Scientist: How does a binder grip a site made mostly of loops, where acidic side chains and exposed backbone lie among small hydrophobic patches? The target is a tRNA adenosine deaminase-associated protein from Actinomycetes, possibly a single domain of it: MAYFTAVLSPEGSGDDRDWRSVDIDLEAGSPDELGDALRGAVDDDDVPVLAVLEREDEWFALVRTDGGVDVRVFVSDAVAAADSAYAPLFAELPPAAAVVGEDGAEGGAGASEPDEDEVPATRPEPPVVEDVWAGDPELLTDLGCPAEVLVRLAGSGADPSAATVEIGEVLGFADVLESLR

Every swap is made in a 93-residue minibinder, which starts as: SYYLRQQLKYLRDIYAEGPSYEEAKRRYEELMERLEREVEKIEDGKERRMQRNNLRVFEYQSEIILPYQEKGDPYYRELLKQQRKFLERKLAQ

In silico complex, binder last:
């Protein structure tokens, strides 16, 4: 199984946005390590940097920074991605059930059971998991790609390269992405 | 929808028969091993990826639910029912 990686950054804003590739070596690591690499790839801390990752025939992932310490990640199949070279990137992402449920978001290490005062009457039911994607489906919404597009592509059986191209068609980077293959 | 019907058959059988945790887990592991092999033989790439995704959802659900049986948790049978209903909805699509 082959991996494909690309790093992209937009120039300009609104309808005049053009994307360019950024030539950096993405190493497998934690979200913080990848975020540092992406932030180091551009001179302007306020410019978004988007990494596109693909595992042939299995999954795609998106990693974004905007100059802060936060790194936003989406992966189409967290189960498959957990067995990959990039597993550390995905290890602590909120699962789809936690994101959709909002009130049940107990992701991350150190989550604890509510004490008696928080849940006095009934024990919460675990969520029924209906999807295997994980992370932040909203990470491209402000750039023009609605969360529903990412979620649909994750569940559709689309080839990972076709899925990322479709995202690129929405955002204007499809041609740049295809040139890097 | 052969793959979803096999998953549904397992859930219906487990619910009706009420086997021990060890037996339910053994039958789950046999089903998963078989379906994983069969899904990878699907020639159409889109169908293969879709059925792989469906099987991973089933796996994720089952890995949460089976420990409830192991612990004797009273919610176990309700969780099985919810898993069955999810599969029935998916087959109706």
């Amino acid at each position: 199984m082959a991996y494909f990686t690309a790093v992209l950054s937009p120039e300009g804003s609104g309808d005049d946005r053009d994307w360019r590739s950024v030539d950096i070596d993405l190493e497998a690591g934690s979200p913080d390590e990848l975020g540092d690499a992406l932030r180091g790839a551009v001179d302007d801390d306020d410019v978004p940097v988007l990494a596109v990752l693909e595992r042939e025939d299995e999954w795609f992932a998106l990693v974004r920074t905007d100059g802060g310490v936060d790194v936003r990640v989406f992966v189409s199949d967290a189960v498959a991605a957990a067995d990959s070279a990039y597993a550390p990137l995905f290890a602590e992402l909120p699962p789809a059930a936690a994101v959709v449920g909002e009130d049940g978001a107990e992701g991350g290490a150190g989550a604890s059971e509510p004490d008696e005062d928080e849940v006095p009457a009934t024990r919460p039911e675990p969520p029924v998991v209906e999807d295997v994607w994980a992370g932040d489906p909203e990470l491209l919404t402000d750039l023009g790609c609605p969360a529903e597009v990412l979620v649909r592509l994750a569940g559709s059986g689309a080839d990972p390269s076709a899925a990322t191209v479709e995202i690129g068609e929405v955002l204007g980077f499809a041609d740049v992405l295809e040139s890097l293959r | 929808s052969y793959y979803l019907r096999q998953q549904l058959k397992y859930l219906r059988d487990i619910y009706a028969e009420g086997p021990s945790y060890e037996e339910a887990k053994r039958r789950y592991e046999e089903l998963m091993e078989r379906l994983e092999r069969e899904v990878e033989k699907i020639e159409d790439g889109k169908e293969r990826r879709m059925q792989r995704n469906n099987l991973r959802v089933f796996e994720y659900q089952s890995e949460i639910i089976l420990p409830y049986q192991e612990k004797g948790d009273p919610y176990y049978r309700e969780l099985l029912k919810q898993q069955r209903k999810f599969l029935e909805r998916k087959l109706a699509q």

Colleague: The binder has to make up for the water it strips from those polar groups. All structures and binding outcomes here are predictions from a modelled interface, not measurements. Each candidate is compared with the baseline, the best design so far.

Scientist: Is Met50→Ser with Tyr75→Lys worth pursuing?

Colleague: No, it is predicted to bind far worse. In the baseline, Met50 on binder helix 3 only grazes target Ser156 and Gly157, while Tyr75 on binder helix 4 rests against target Arg123 and Glu125. The candidate has no reliable pose, so its contacts are unknown, and either swap could be responsible.

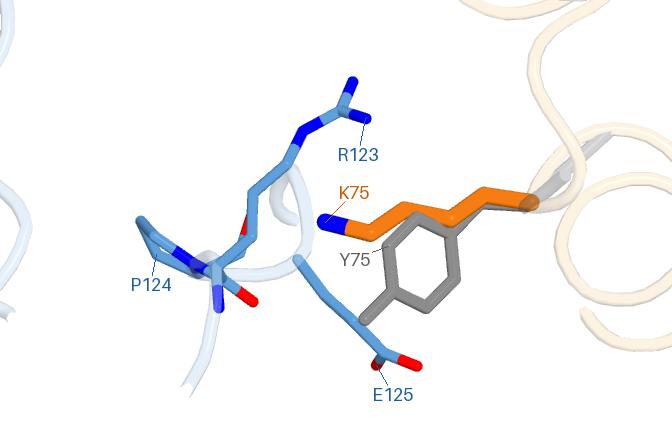
Tyr75→Lys is overlaid on the baseline pose, with the old side chain gray, the new one orange, and target Arg123, Pro124 and Glu125 blue. These views use one predicted model apiece and draw its polar contacts as dashes; some don't hold up in repeat predictions, and the text doesn't count them.

Scientist: Would Tyr75→Ala with Arg89→Phe be a step backward?

Colleague: Yes, predicted binding worsens sharply, and the placement becomes uncertain. Alanine removes the tyrosine ring, while phenylalanine cannot replace the salt bridge from Arg89, on binder helix 4, to target Glu130. Both losses may matter.

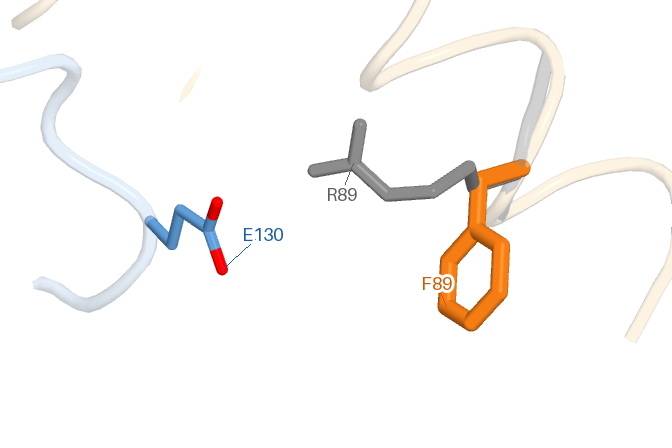
Arg89→Phe is overlaid on the baseline pose beside target Glu130.

Scientist: Is Arg52→Val tolerated without loss of affinity?

Colleague: No, computed affinity falls. Arg52 on binder helix 3 holds target Asp57 through both a salt bridge and a backbone hydrogen bond. No dependable pose emerges, but valine's short, nonpolar side chain can supply neither, which probably explains the loss.

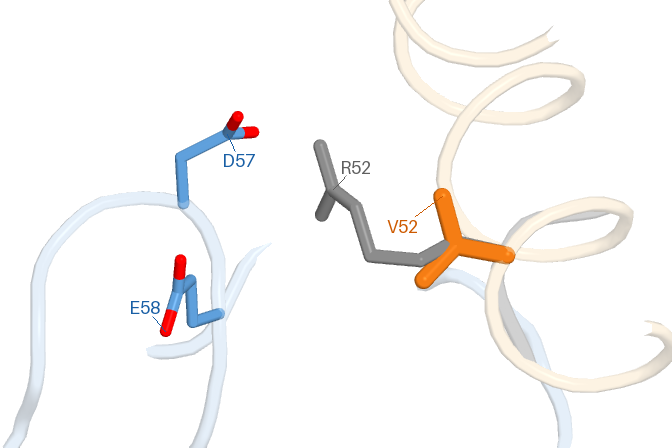
Arg52→Val is overlaid on the baseline pose near target Asp57 and Glu58.

Scientist: Is binding diminished with Arg56→Pro?

Colleague: Yes, greatly, in the prediction. Binder Arg56 pairs with target Asp77 and lies against target Val79 and Ala80. Proline removes the charge and may also distort helix 3, since it lacks a backbone amide hydrogen. The candidate cannot be placed with confidence.

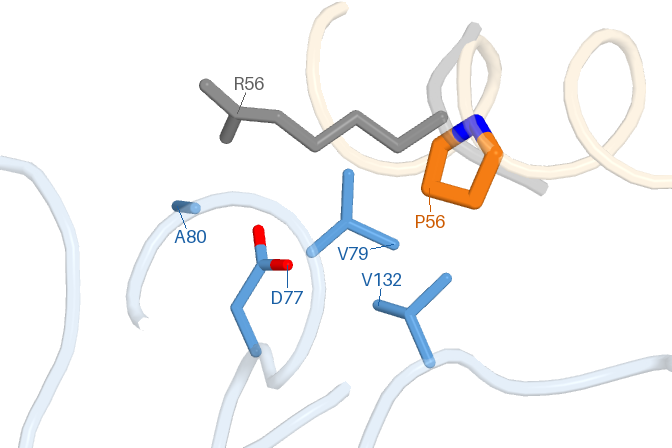
Arg56→Pro is overlaid on the baseline pose among target Asp77, Val79, Ala80 and Val132.

Scientist: True or false: Tyr75→Lys alone would outperform the baseline.

Colleague: False, it is expected to underperform badly, with no trustworthy pose. This swap is therefore damaging even with binder Met50 intact. The flat ring probably offers target Arg123 a packing surface, whereas lysine would bring a like charge close to it.

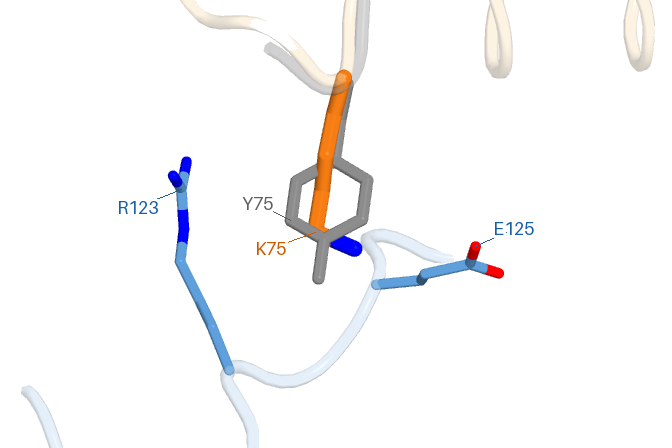
Tyr75→Lys is overlaid on the baseline pose beside target Arg123 and Glu125.

Scientist: What do Arg49→Lys and Tyr60→Gln do to the strength of the complex?

Colleague: They weaken the modelled complex greatly and leave its geometry unsettled. On helix 3, binder Arg49 forms a salt bridge with target Asp57 and hydrogen bonds to the backbone of target Gly157 and Ala158, while binder Tyr60 touches target Val129. Lysine keeps the charge but lacks arginine's branched hydrogen-bonding head, though losing the tyrosine ring could matter as much.

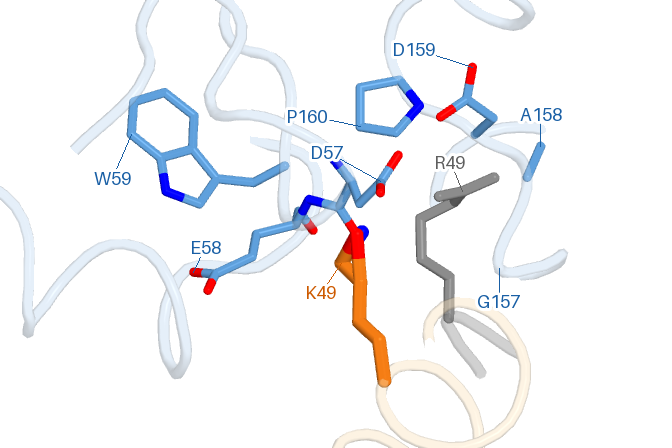
Arg49→Lys is shown with target residues including Asp57, Gly157, Ala158 and Asp159.

Scientist: Is Arg56→Ile with Phe86→Tyr worth taking further?

Colleague: No, predicted binding is far worse, without a credible pose. Isoleucine cannot pair with target Asp77, and tyrosine adds a hydroxyl to the helix 4 ring that leans on target Glu130. Their effects cannot be separated here.

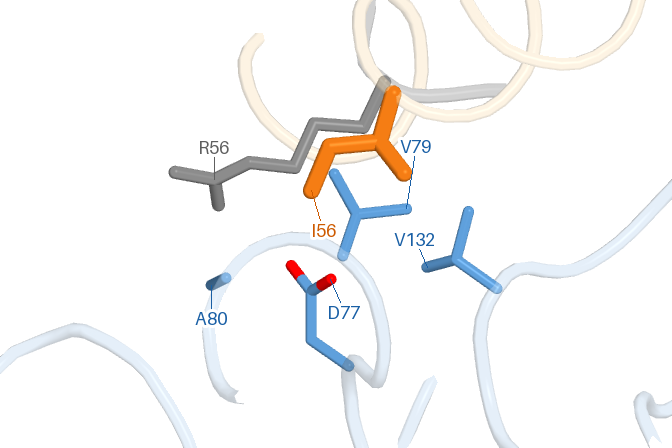
Arg56→Ile is overlaid on the baseline pose near target Asp77, Val79, Ala80 and Val132.

Scientist: Would Asn53→Val set the binder back?

Colleague: Yes, a long way, according to the prediction. Asn53 on binder helix 3 only brushes target Val132 and Ala154, and valine's placement is uncertain, so the contacts don't explain the drop. Perhaps a nonpolar, beta-branched residue suits neither the helix nor the surroundings.

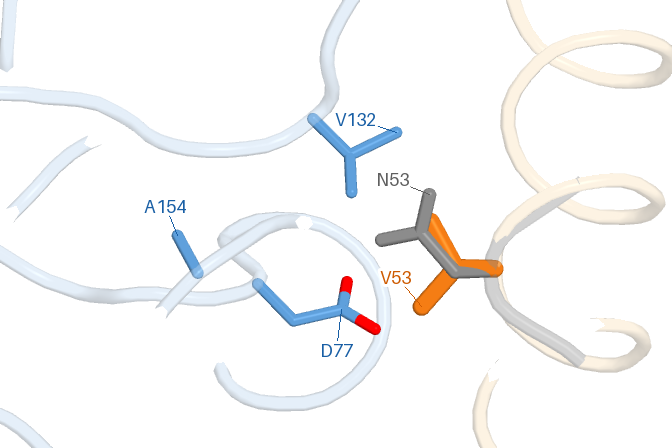
Asn53→Val is overlaid on the baseline pose among target Asp77, Val132 and Ala154.

Scientist: Are Gln61→Trp and Arg89→Tyr tolerated together?

Colleague: No, much of the computed affinity is lost, along with any reliable pose. Gln61 on binder helix 3 hydrogen bonds to the backbone of target Val129, where tryptophan may be too bulky. Tyrosine also gives up the charge that pairs with target Glu130.

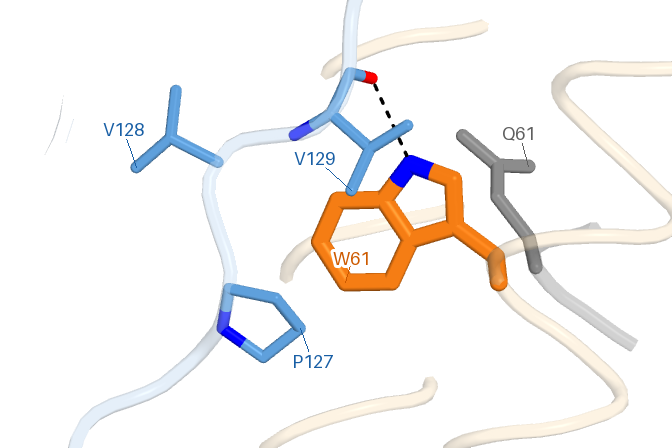
Gln61→Trp is shown beside target Pro127, Val128 and Val129.

Scientist: Is binding diminished by Lys46→Gln with Asn53→Lys?

Colleague: No, predicted binding is enhanced, and this becomes the baseline. On helix 3, binder Lys46 simply touches target Gly157, whereas its replacement hydrogen bonds to the backbone of target Ser156. The new Lys53 forms a salt bridge with target Asp131, hydrogen bonds to the backbone of target Ser76 and Ala154, and lies against target Gly155.

A long, positive side chain seems to suit that cluster of oxygens, though neither swap is isolated. Elsewhere, binder Tyr60 gains contact with target Val79, and binder Arg49 loses its hydrogen bond to target Ala158.

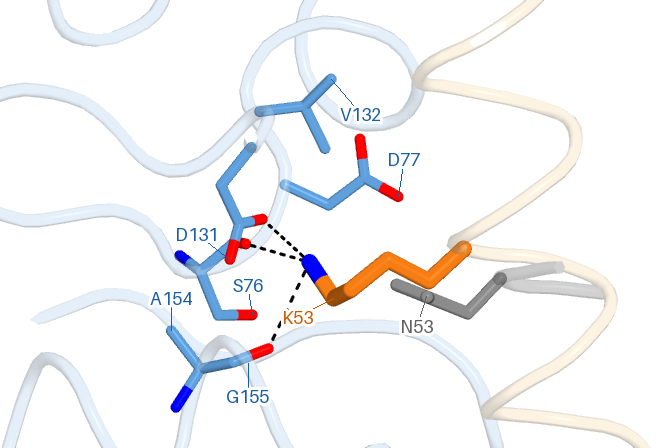
Asn53→Lys is shown among target Ser76, Asp77, Asp131, Val132, Ala154 and Gly155.

Scientist: True or false: Arg48→Gln with Gln82→Ser would beat this new baseline.

Colleague: False, it is predicted to fall far short, with no clear binding arrangement. Arg48 on binder helix 3 makes another salt bridge to target Asp57, which neutral glutamine cannot. Gln82 on binder helix 4 touches target Val128, which serine may be too short to reach.

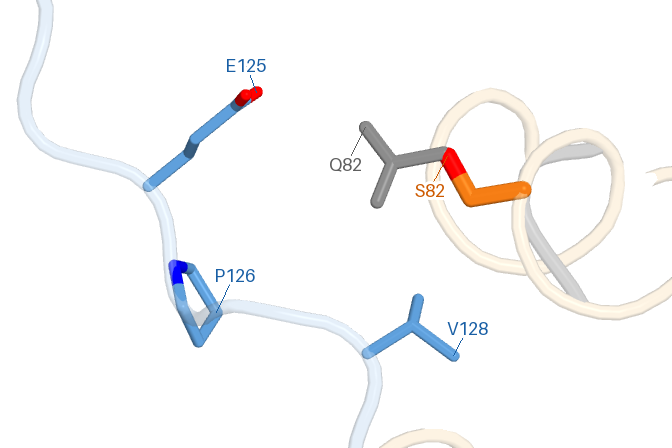
Gln82→Ser is overlaid on the baseline pose near target Glu125, Pro126 and Val128.

Scientist: How do Lys53→His and Val57→Tyr affect the strength of the complex?

Colleague: They weaken it severely in the model, and the pose is doubtful. Histidine is shorter and mostly neutral, so it probably cannot reproduce lysine's bridge to target Asp131. Val57 on binder helix 3 nestles against target Glu130, Asp131 and Val132, where tyrosine may not fit.

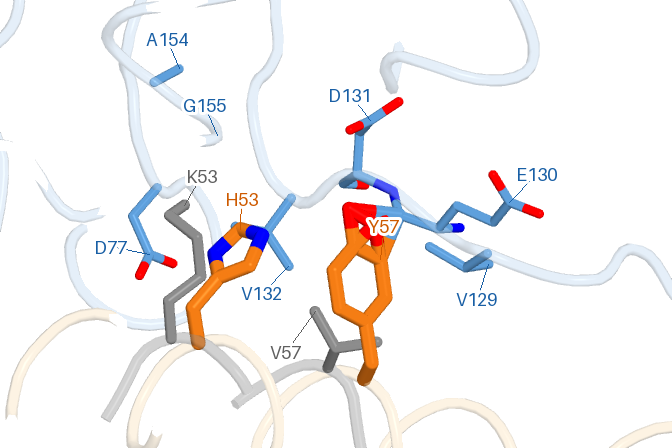
Lys53→His and Val57→Tyr are shown with target residues including Glu130, Asp131, Val132 and Ala154.

Scientist: Is Gln61→Asn worth pursuing?

Colleague: Yes, it is predicted to bind better and is carried forward. Both amides touch target Val128 and hydrogen bond to the backbone of target Val129, while binder Tyr75 loses contact with target Glu125. The contacts don't account for the gain, although a shorter side chain might make the same bond with less flexibility to surrender.

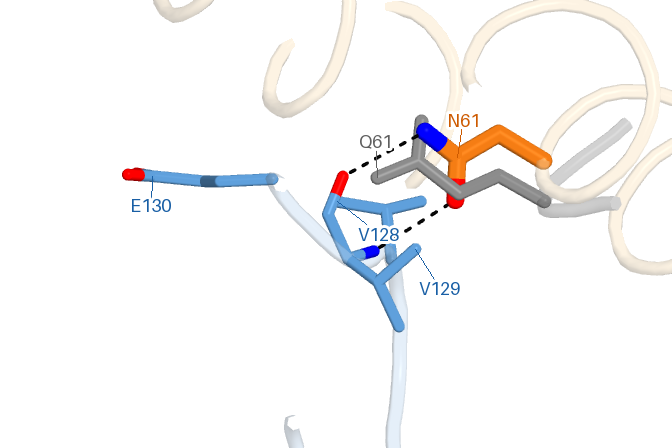
Gln61→Asn is shown beside target Val128, Val129 and Glu130.

Scientist: Would Tyr68→Asn with Phe86→Ile be a step backward?

Colleague: No, it is a predicted step forward, and both swaps join the baseline. Position 68 on binder helix 3 hardly reaches target Arg123 either way, and isoleucine rests on target Glu130 as phenylalanine does. Binder Lys90 gains a hydrogen bond to that glutamate's backbone. A smaller neighbour might give it room, but either swap could be responsible.

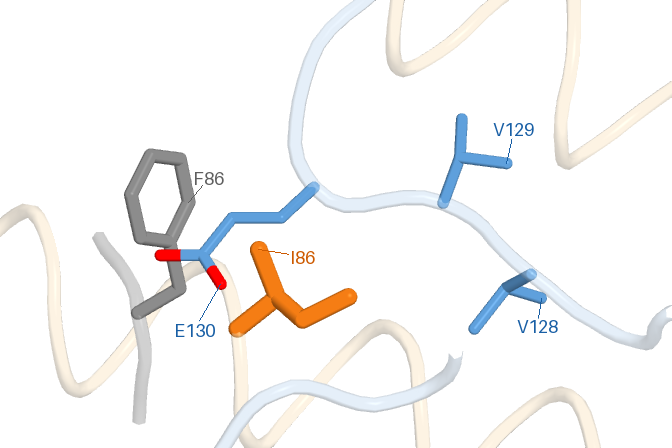
Phe86→Ile is shown near target Val128, Val129 and Glu130.

Scientist: Is Asn61→Leu with Gln82→Arg tolerated without losing affinity?

Colleague: No, computed affinity drops steeply. Leucine touches target Val129 but loses the hydrogen bond to its backbone. Arginine trades glutamine's packing against target Pro127 and Val128 for a salt bridge to target Glu125 and a backbone hydrogen bond to target Pro126. Those new bonds may fail to repay the cost of leaving a backbone group unpartnered.

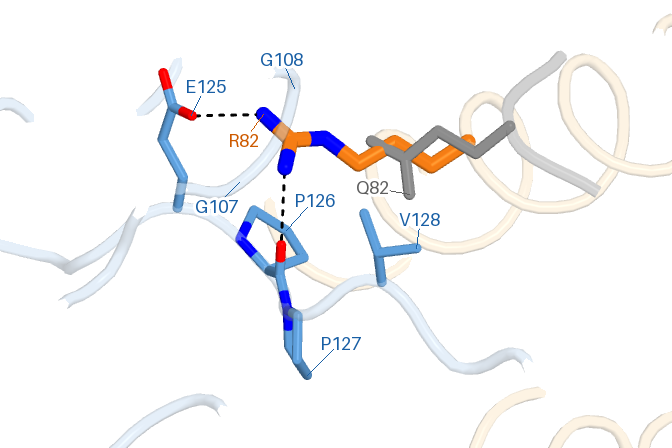
Gln82→Arg is shown with target residues including Glu125, Pro126, Pro127 and Val128.

Scientist: Is binding diminished with Arg49→Asp and Tyr60→Val?

Colleague: Yes, modelled binding is greatly diminished. Aspartate still touches target Gly157 but loses the hydrogen bond there and the salt bridge to target Asp57, which it may repel. Valine keeps contact with target Val79 and exchanges target Pro95 and Val129 for Val132.

The pose also shifts, costing binder Arg48 its salt bridge and binder Gln46 and Arg52 their hydrogen bonds to the target backbone. Binder Arg56 regains a bridge to target Asp77 that the baseline now lacks, apparently too little to compensate.

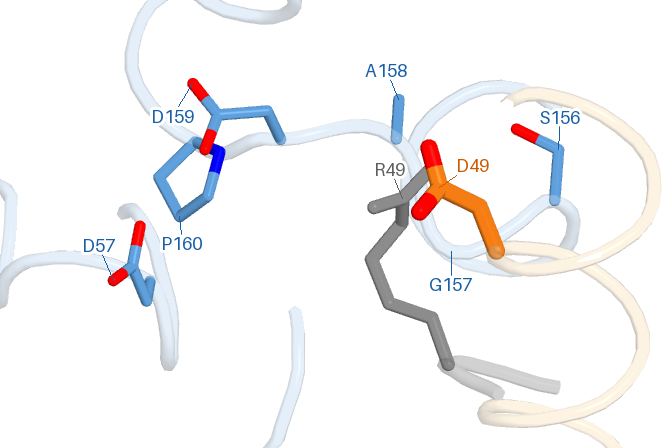
Arg49→Asp is shown with target Asp57 and the stretch from Ser156 to Pro160.

Scientist: True or false: Gln46→Met would outperform the baseline.

Colleague: False, the two roughly tie in predicted binding, so glutamine stays. Methionine loses the hydrogen bond to target Ser156 and only skims that residue and target Gly157, while packing shifts around binder Lys53, Tyr60 and Leu79. The bond seems dispensable, which hints that Lys53 matters more in the earlier paired swap.

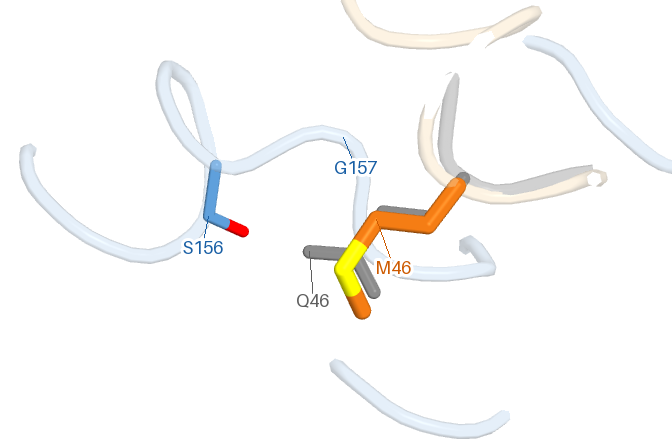
Gln46→Met is shown beside target Ser156 and Gly157.

Scientist: Which design comes out best overall?

Colleague: The one carrying Lys46→Gln, Asn53→Lys, Gln61→Asn, Tyr68→Asn and Phe86→Ile. It has a confidently modelled interface and is predicted to bind far better than the start: SYYLRQQLKYLRDIYAEGPSYEEAKRRYEELMERLEREVEKIEDGQERRMQRKNLRVFEYNSEIILPNQEKGDPYYRELLKQQRKILERKLAQ

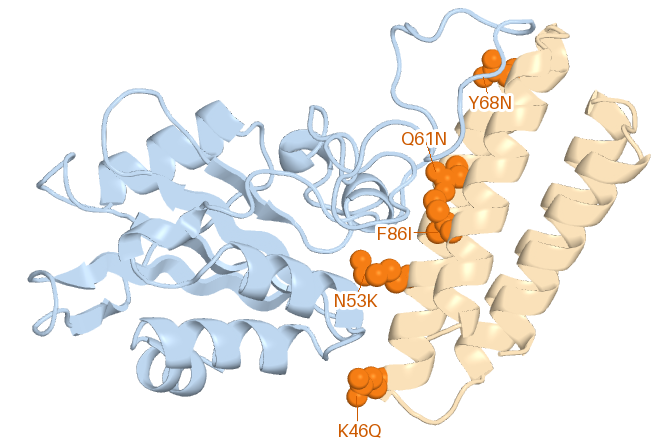
The final complex shows the target in pale blue and the binder in pale orange, with side chains that differ from the start as orange spheres.

Scientist: So what does this target want from a binder?

Colleague: The predictions favor long, positive side chains on helix 3 that reach acids and, often, backbone oxygens. Binder Arg48, Arg49 and Arg52 surround target Asp57, and binder Lys53 meets target Asp131. Further along, they favor compact Val57, aromatic Tyr60 and the short amide Asn61 on the binder, facing the target loop from Val128 to Val132.

On helix 4, the favored design sets binder Tyr75 against target Arg123, binder Gln82 against target Pro127 and Val128, and binder Ile86, Arg89 and Lys90 around target Glu130. Binder position 46 accepts either glutamine or methionine.

Single swaps argue against valine at binder positions 52 and 53, proline in place of Arg56, and lysine at 75. Paired swaps suggest, less certainly, avoiding an acid at 49, a bulky ring at 57, a hydrophobic residue at 61, and loss of the positive charge at 48 or 89.